User: An aspartate on a helix of this target, a PRC-barrel domain protein from Methanosarcinaceae, sits among hydrogen bonds from a nanobody's CDR3 loop. How do variants of the nanobody compare?

Target: MTKPEMLSAESIKKDPIKDSSGKEIGKFIDFMVDMEKNTIPYVIVSLNIREGYVGVPWEIFKKGDGHYFLPDVDNSKLMDAPGFPENEWPDVTIRDFEERVNEHFGTRAFGRKMT

Starting nanobody: QLQLVESGGGLVQAGGSLRLSCTASGFTGVMGWFRQGPGKEREFVASIGYKTGYAYYADSVKGRFTISRDNAKNTLYLQMNSLKSEDTAVYYCAAQDSRGFYGYFSQEWYAYWGKGTRVTVSS

Structure prediction before any mutation:
């Protein structure tokens, strides 16, 4: 059957994030919208393996049945991803944070930029 | 000028202890210790936050080393217990910019570096 092309952010946030072995590793906190490009370049997540919130590129998530997962990302990569305390959000809307997220995960070289 | 100055290195027998210090005036971000053994790449040892004091350790030192920080004295410490010959290295103090976000392990997070202090663990 056709897969859905539209999902609500609330619906996505209900699904757990799992690692490549199928173990639950976190949950979605927020979706960062680029208002200039009308894209979601990265998301904010909570991870079971570290405190605080972490930025992760949206494009590296894969959708499963009732969950999302990161097939090509290990735990050490997630531990070192750009993060911040839950109760002390920086200005995560600045491009500096997005750039650091993309640099960390190596996503800046793939079609995440459109001219 | 902002500078990081390590001290406390030396020669110690296996099983012994050392305490490293790093003078770190003006740093309010994550700080850490890295080390470089003979013929090896520089590797992460431990890091600690400024406000929360939350600390992370490399697996190889977890349970033996303790990072701490005295913000009133502008000093970062590394207490090294149960030392092994594999801990022989030059130990570097490192500090991050205060940008409101951080990682813990990669050298790329750290903008400022000391010159290092040598630790030699003899058997």
């Amino acid at each position: 059957m056709t897969k859905p092309e539209m999902l609500s952010a609330e619906s996505i946030k209900k699904d757990p994030i799992k690692d490549s072995s199928g173990k639950e590793i976190g949950k979605f906190i927020d979706f960062m919208v680029d208002m200039e490009k009308n894209t979601i370049p990265y998301v904010i997540v909570s991870l079971n393996i570290r405190e605080g919130y972490v930025g992760v590129p949206w494009e590296i998530f894969k959708k499963g049945d009732g969950h999302y997962f990161l097939p090509d990302v290990d735990n050490s990569k997630l531990m070192d991803a750009p993060g911040f305390p839950e109760n002390e959000w920086p200005d995560v809307t600045i491009r500096d944070f997005e750039e650091r997220v993309n640099e960390h995960f190596g996503t800046r070289a793939f079609g995440r930029k459109m001219t | 000028q902002l500078q990081l100055v390590e001290s406390g290195g030396g020669l110690v027998q296996a099983g012994g202890s050392l305490r490293l210090s790093c003078t770190a005036s003006g740093f309010t971000g994550v700080m850490g210790w890295f080390r470089q053994g003979p013929g090896k790449e520089r590797e992460f040892v431990a890091s600690i936050g400024y406000k929360t004091g939350y600390a992370y350790y490399a697996d190889s030192v977890k349970g033996r080393f303790t990072i701490s920080r005295d913000n009133a004295k502008n000093t970062l410490y590394l207490q090294m217990n149960s030392l092994k010959s594999e801990d022989t290295a030059v130990y570097y103090c490192a500090a991050q910019d205060s940008r409101g976000f951080y990682g813990y392990f990669s050298q790329e997070w750290y903008a400022y570096w000391g010159k290092g202090t040598r630790v030699t663990v003899s058997s």

Advisor: Every structure and change in binding here is a prediction, and none is a measurement. That aspartate is Asp80, numbering sequentially along each chain rather than by an antibody scheme. Substituted residues always belong to the binder, and the residues they touch to the target.

User: Take Ser98 to Pro and Trp109 to Asp. Ser98 has no steady contact; Trp109 hydrogen-bonds to Asp80 and lies against Pro82 and Arg100. Binding stays about equal: true or false?

Advisor: False; predicted binding is worse. No reliable pose emerges, but losing the indole's contacts is a plausible cause.

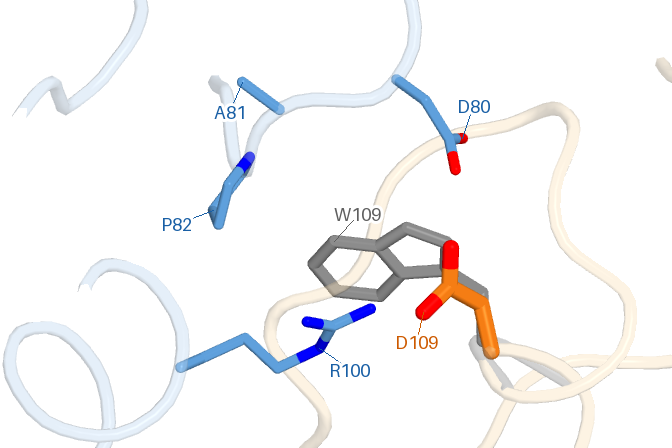
Trp109 to Asp, overlaid on the earlier pose near Asp80, Pro82 and Arg100, with the old side chain gray, the new orange and target residues blue. Each close-up shows one of several predicted models, with close polar atoms joined by dashes; a bond that most other predictions lack is treated as absent in the text.

User: Phe101 to Arg and Tyr102 to Lys replace rings touching Pro90 and Phe97, and Gly83 through Pro85, respectively. Up, down or flat?

Advisor: Far down, in the prediction. The pose is uncertain, though charges probably suit this largely nonpolar patch poorly.

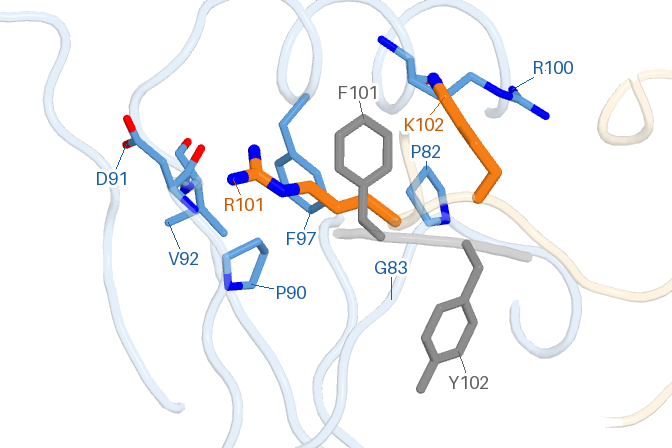
Phe101 to Arg and Tyr102 to Lys, overlaid on the earlier pose near target Gly83, Pro90 and Phe97.

User: Gly100 grazes Phe84, and Gly103 grazes Asp80 and Ala81. Gly100 to Leu with Gly103 to Ser: good idea or bad?

Advisor: Bad; computed binding drops. There is no dependable structure, but the loop may need glycine's small size or flexibility.

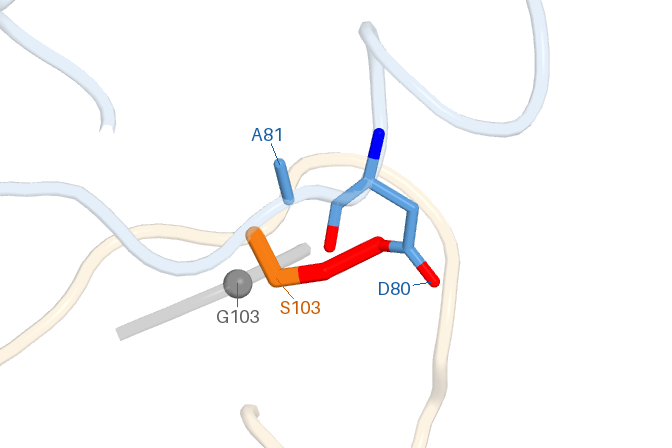
Gly103 to Ser beside target Asp80 and Ala81.

User: Tyr54 touches Glu51, and Phe105 touches Met79 and Asp80. Would Tyr54 to Lys, Gly103 to Arg and Phe105 to Tyr loosen the hold?

Advisor: Yes, the predicted hold loosens greatly. The variant cannot be placed confidently; crowding where Gly103 skirts Asp80 is one possibility.

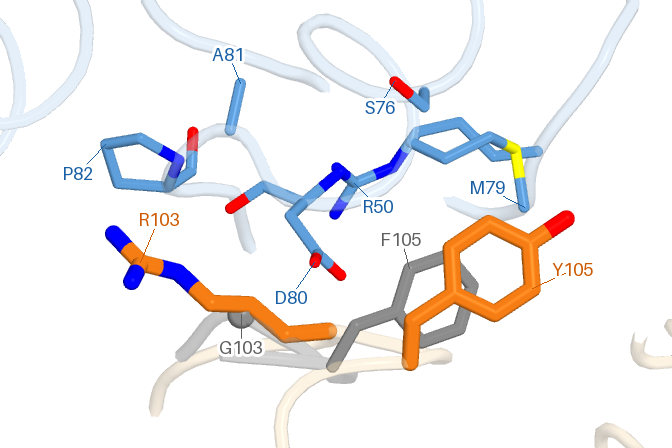
Gly103 to Arg and Phe105 to Tyr near target Met79, Asp80 and Ala81.

User: Tyr50 lacks steady contact, while Phe105 rests on Met79 and Asp80. Would Tyr50 to Ser with Phe105 to Ile raise or lower binding?

Advisor: Raise it greatly, by prediction, so this becomes the working design. Ser50's backbone hydrogen-bonds to Glu51, and Ile105 meets Ser76 and Asp80, keeping its backbone bond. Less bulk may allow closer seating, though neither substitution is tested alone.

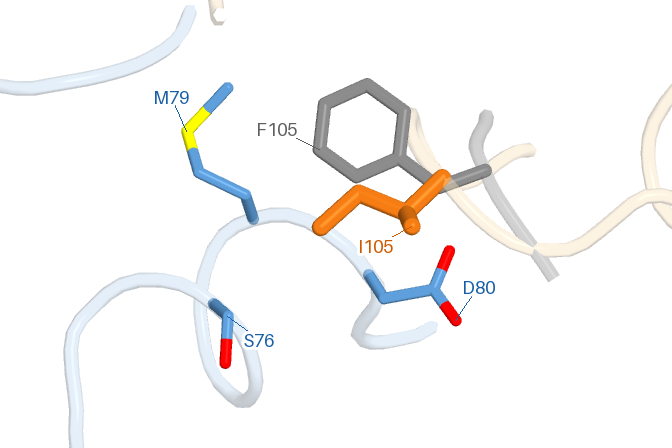
Phe105 to Ile beside target Ser76, Met79 and Asp80.

User: Next come Gly29 to Tyr and Tyr102 to Leu. Gly29 has no lasting contact; Tyr102 covers Gly83 through Pro85. Binding matches the working design: true or false?

Advisor: False; modelled binding improves, and both carry forward. Tyr29 reaches Pro85 and hydrogen-bonds to Glu88, while Leu102 keeps the old contacts. Binder Ser50 gains a bond to Glu51 as binder Thr52 and Tyr104 lose bonds. The wider footprint may explain the gain.

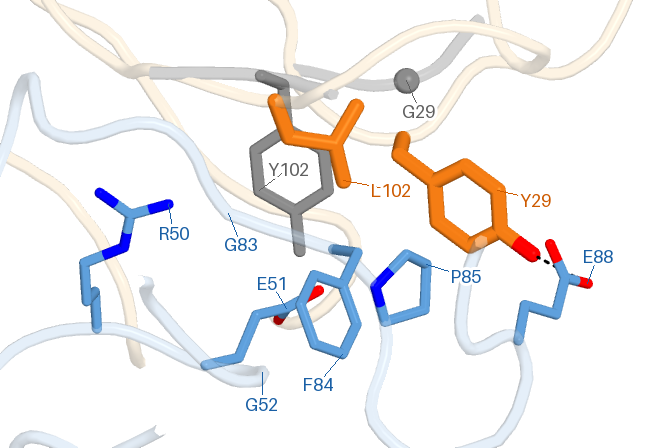
Gly29 to Tyr and Tyr102 to Leu near target Phe84, Pro85 and Glu88.

User: Gln96 has no steady partner, Phe101 touches Pro90 and Phe97, and Leu102 covers Gly83 through Pro85. Gln96 to Thr, Phe101 to Trp and Leu102 to Tyr: up, down or flat?

Advisor: Up, as computed, and all three join the working design. Trp101 adds Pro82, Ile94 and Asp96, suggesting it fills this patch better. Thr96 has no steady partner either, Tyr102 stays on Phe84 and Pro85, and binder Tyr104 regains its backbone bond to Asp80. The credit cannot be divided.

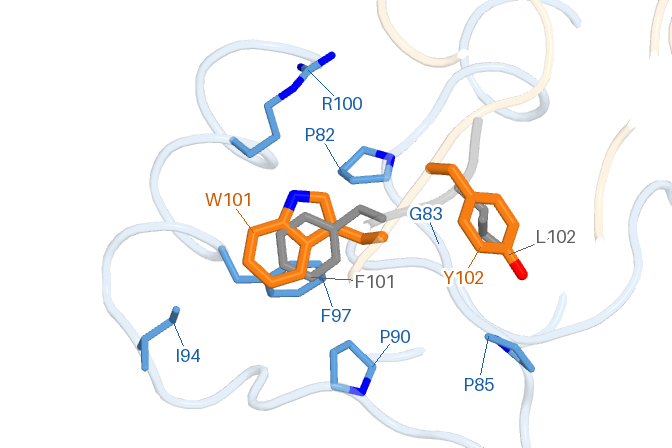
Phe101 to Trp and Leu102 to Tyr near target Pro82, Pro85, Ile94 and Phe97.

User: Tyr54 lines Ile49 through Glu51, Tyr56 meets Ser76 and Met79, and Ser106 hydrogen-bonds to Asp80. Tyr54 to His, Tyr56 to Met and Ser106 to His: good idea or bad?

Advisor: Bad; predicted binding falls steeply. His54 leaves Glu51 but bonds to the backbone of Ile49 and Arg50, and the other two keep their partners. The contacts do not explain so large a drop.

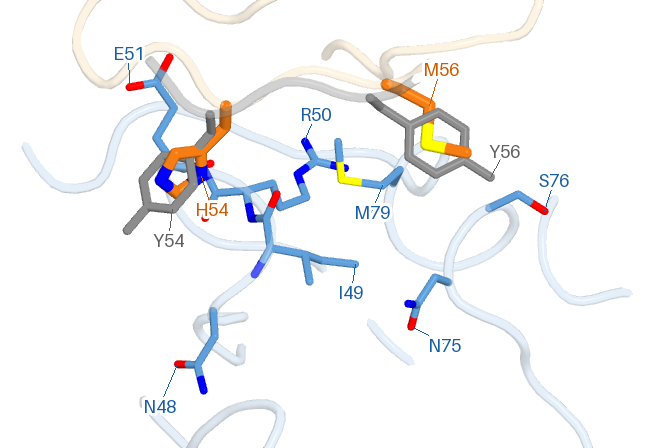
Tyr54 to His and Tyr56 to Met near target Ile49, Arg50, Ser76 and Met79.

User: Lys51's backbone bonds to Glu51, Trp101 covers the Pro90 patch, and Trp109 holds Asp80. Would Lys51 to Tyr, Trp101 to Val and Trp109 to Tyr loosen the hold?

Advisor: Yes, it is expected to loosen greatly. No trustworthy pose results; removing both indoles probably sacrifices much buried surface.

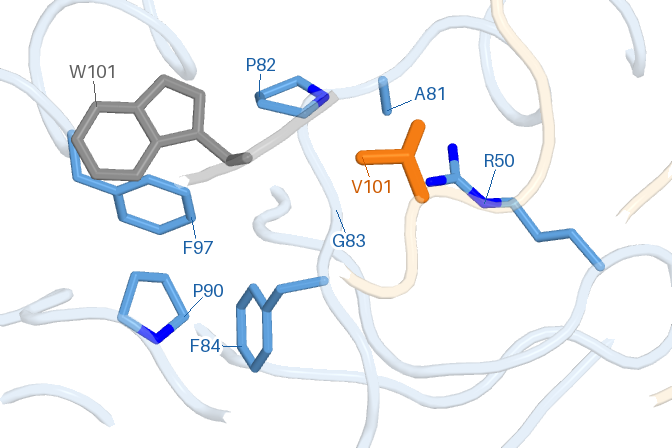
Trp101 to Val, overlaid on the earlier pose near target Pro82, Pro90 and Phe97.

User: Tyr29 meets Pro85 and Glu88, Lys51 meets Glu51, and Tyr104 rests against Arg50 and Met79. Would Tyr29 to Val, Lys51 to Ser and Tyr104 to Gly raise or lower binding?

Advisor: Lower it, the predictions say. Backbone bonds at 51 and 104 survive, but Val29 only brushes Pro85 and Gly104 offers no packing, so the missing rings probably matter.

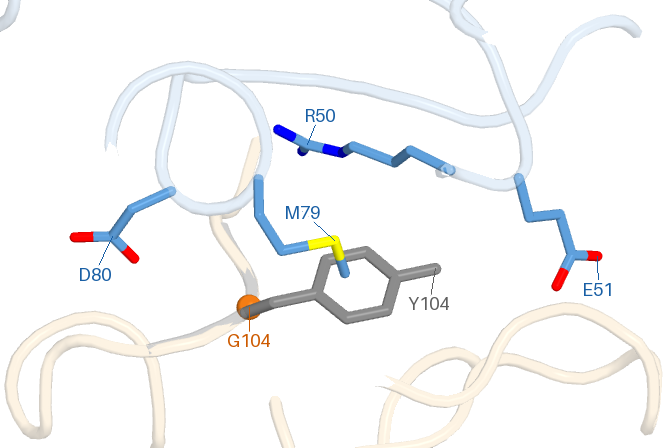
Tyr104 to Gly near target Arg50, Met79 and Asp80.

User: This round has Tyr102 to Leu and Tyr104 to Met, replacing rings on Phe84 and Pro85, and on Arg50 and Met79. Binding is about equal: true or false?

Advisor: False; computed binding is worse. Both keep those partners, but position 104 loses its backbone bond to Asp80, and binder Trp101 slips off Pro82 and Ile94. Since Leu102 also appears in an improved variant, these shifts may matter more than leucine itself.

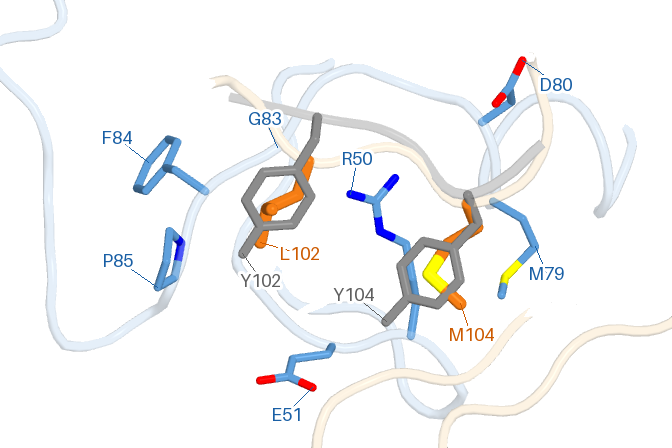
Tyr102 to Leu and Tyr104 to Met near target Arg50, Met79, Phe84 and Pro85.

User: Tyr56 touches Ser76 and Met79; Trp109 spans Asp80, Pro82 and Arg100. Tyr56 to Gln with Trp109 to Gln: up, down or flat?

Advisor: Sharply down, as modelled. Gln56 retains only Met79, and Gln109 bonds to Asp80's backbone but misses Pro82 and Arg100. An amide apparently cannot replace a ring's broad face.

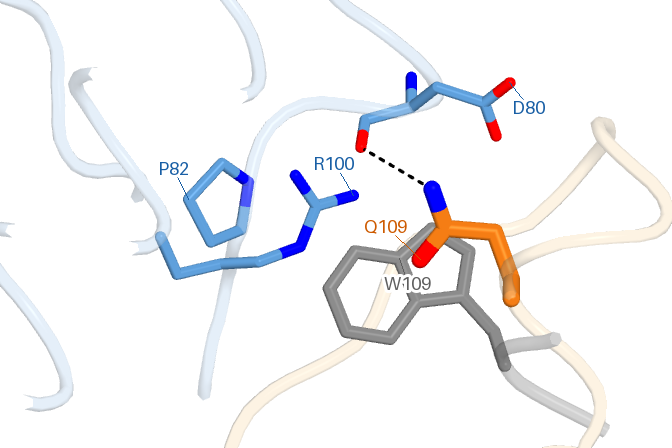
Trp109 to Gln beside target Asp80, Pro82 and Arg100.

User: Ser50 hydrogen-bonds to Glu51, as Trp109 does to Asp80. Ser50 to Arg with Trp109 to Gln: good idea or bad?

Advisor: Bad; predicted affinity drops heavily. With no settled pose, crowding at binder position 50 on top of the lost indole is only a guess.

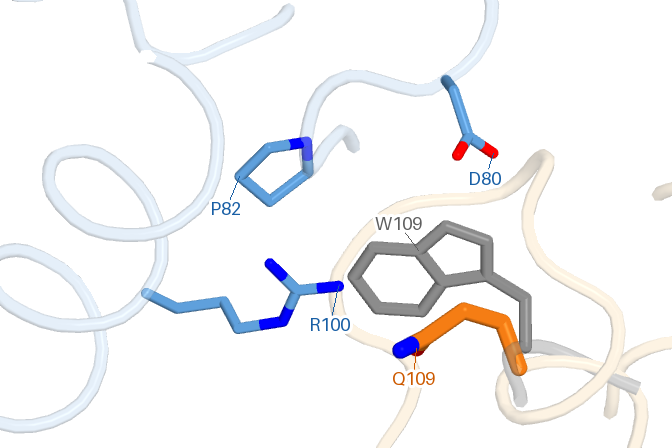
Trp109 to Gln, overlaid on the earlier pose near target Asp80, Pro82 and Arg100.

User: Tyr29 bonds to Glu88, Trp101 covers the Pro90 patch, and Ser106 bonds to Asp80. Would Tyr29 to Phe, Trp101 to Leu and Ser106 to Arg loosen the hold?

Advisor: Yes, the modelled hold loosens. Arg106 gains a salt bridge with Asp80 and a bond to target His104, but Phe29 loses Glu88, and Leu101 trades Pro82, Ile94 and Asp96 for Phe84 and Arg100. The losses seem to outweigh the new charge pair.

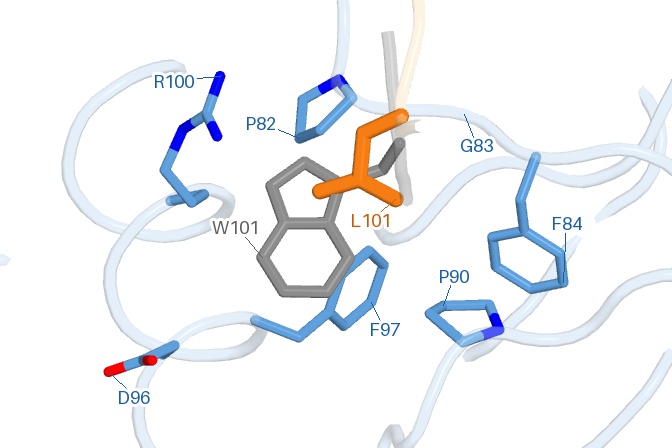
Trp101 to Leu near target Phe84, Pro90, Phe97 and Arg100.

User: Ser50 bonds to Glu51, Ile105 touches Ser76, Met79 and Asp80, and Trp109 holds Asp80. Would Ser50 to Lys, Ile105 to Ser and Trp109 to Asp raise or lower binding?

Advisor: Lower it greatly, by prediction. Ser105 hydrogen-bonds to Asp80 and Asp109 pairs with Arg100, but both lose their packing, and Lys50 keeps only its backbone bond. Polar links again appear to be poor compensation.

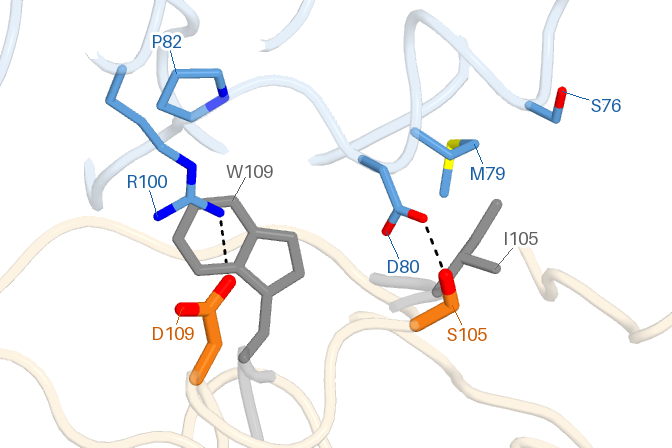
Ile105 to Ser and Trp109 to Asp near target Met79, Asp80 and Arg100.

User: Tyr102 lies on Phe84 and Pro85, Gly103 skims Asp80 and its surroundings, and Tyr104 meets Arg50 and Met79. Tyr102 to Leu, Gly103 to Ile and Tyr104 to His leave binding about equal: true or false?

Advisor: False; expected binding is far worse. Ile103 presses on Asp80, Leu102 lacks the backbone bond to Gly83, and His104 loses Arg50. Leucine keeps that bond in earlier rounds, so bulk at 103 may be distorting the loop.

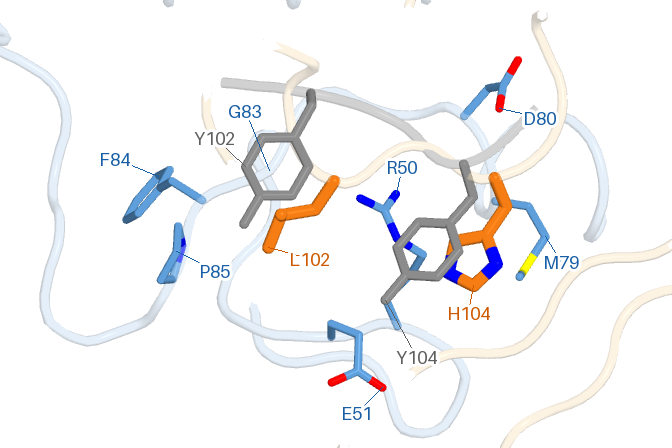
Tyr102 to Leu and Tyr104 to His near target Arg50, Met79 and Gly83.

User: Gly49 just brushes Glu51, and Ser50 hydrogen-bonds to it. Gly49 to Arg with Ser50 to Lys: up, down or flat?

Advisor: Far down, as computed. Arg49 makes only glancing contacts and Lys50 has no steady one. Binder Lys51 swaps Glu51 for a salt bridge with Glu88, while binder Tyr29 loses its partners. The long side chains probably disturb the fit despite the nearby acids.

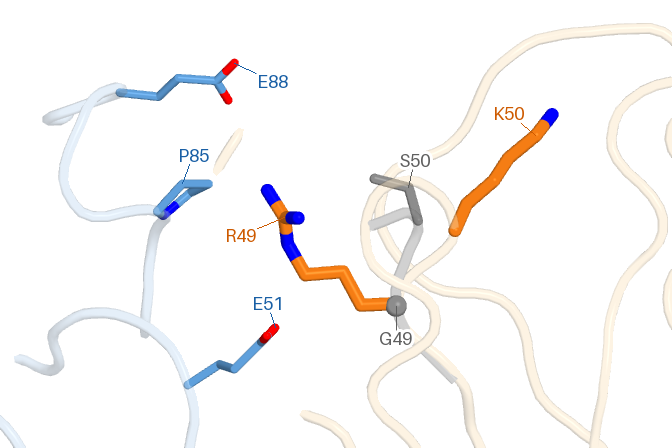
Gly49 to Arg and Ser50 to Lys near target Glu51, Pro85 and Glu88, with the old binder overlaid on the new pose.

User: Which design ranks best overall?

Advisor: The working design from round seven, predicted to bind far better than the start. It carries Gly29 to Tyr, Tyr50 to Ser, Gln96 to Thr, Phe101 to Trp and Phe105 to Ile, and its interface is modelled with confidence.

Final sequence: QLQLVESGGGLVQAGGSLRLSCTASGFTYVMGWFRQGPGKEREFVASIGSKTGYAYYADSVKGRFTISRDNAKNTLYLQMNSLKSEDTAVYYCAATDSRGWYGYISQEWYAYWGKGTRVTVSS

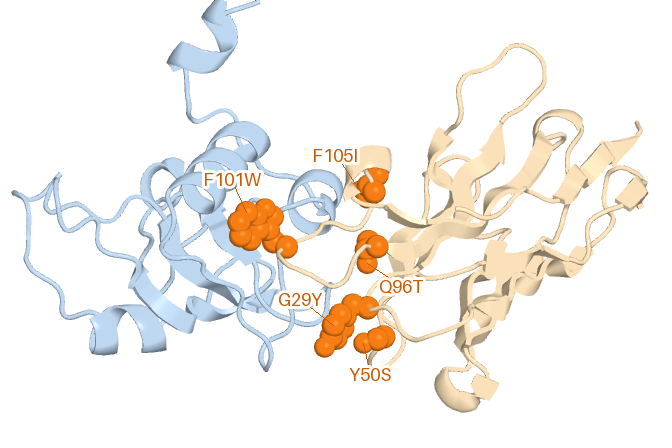
The final complex, with the target pale blue, the binder pale orange and side chains that differ from the start as orange spheres.

User: What does this target want from a binder?

Advisor: The predictions favor hydrogen bonds to target Asp80 surrounded by packing. The binder's backbone at 104 to 106 and its Ser106 and Trp109 side chains supply the bonds, while Tyr104, Ile105 and Trp109 cover the adjacent surface. They also favor a broad aromatic at 101 against target Pro90 and Phe97, and tyrosine or perhaps leucine at 102. Elsewhere on the binder they favor Tyr29 reaching Glu88, a small serine at 50 beside Glu51, and tyrosines at 54 and 56.

They disfavor replacing either tryptophan, enlarging the glycines at 49, 100 and 103, putting long cations at 50, or trading packing for charge pairs. Because every round combines substitutions, each preference for a single position remains an inference.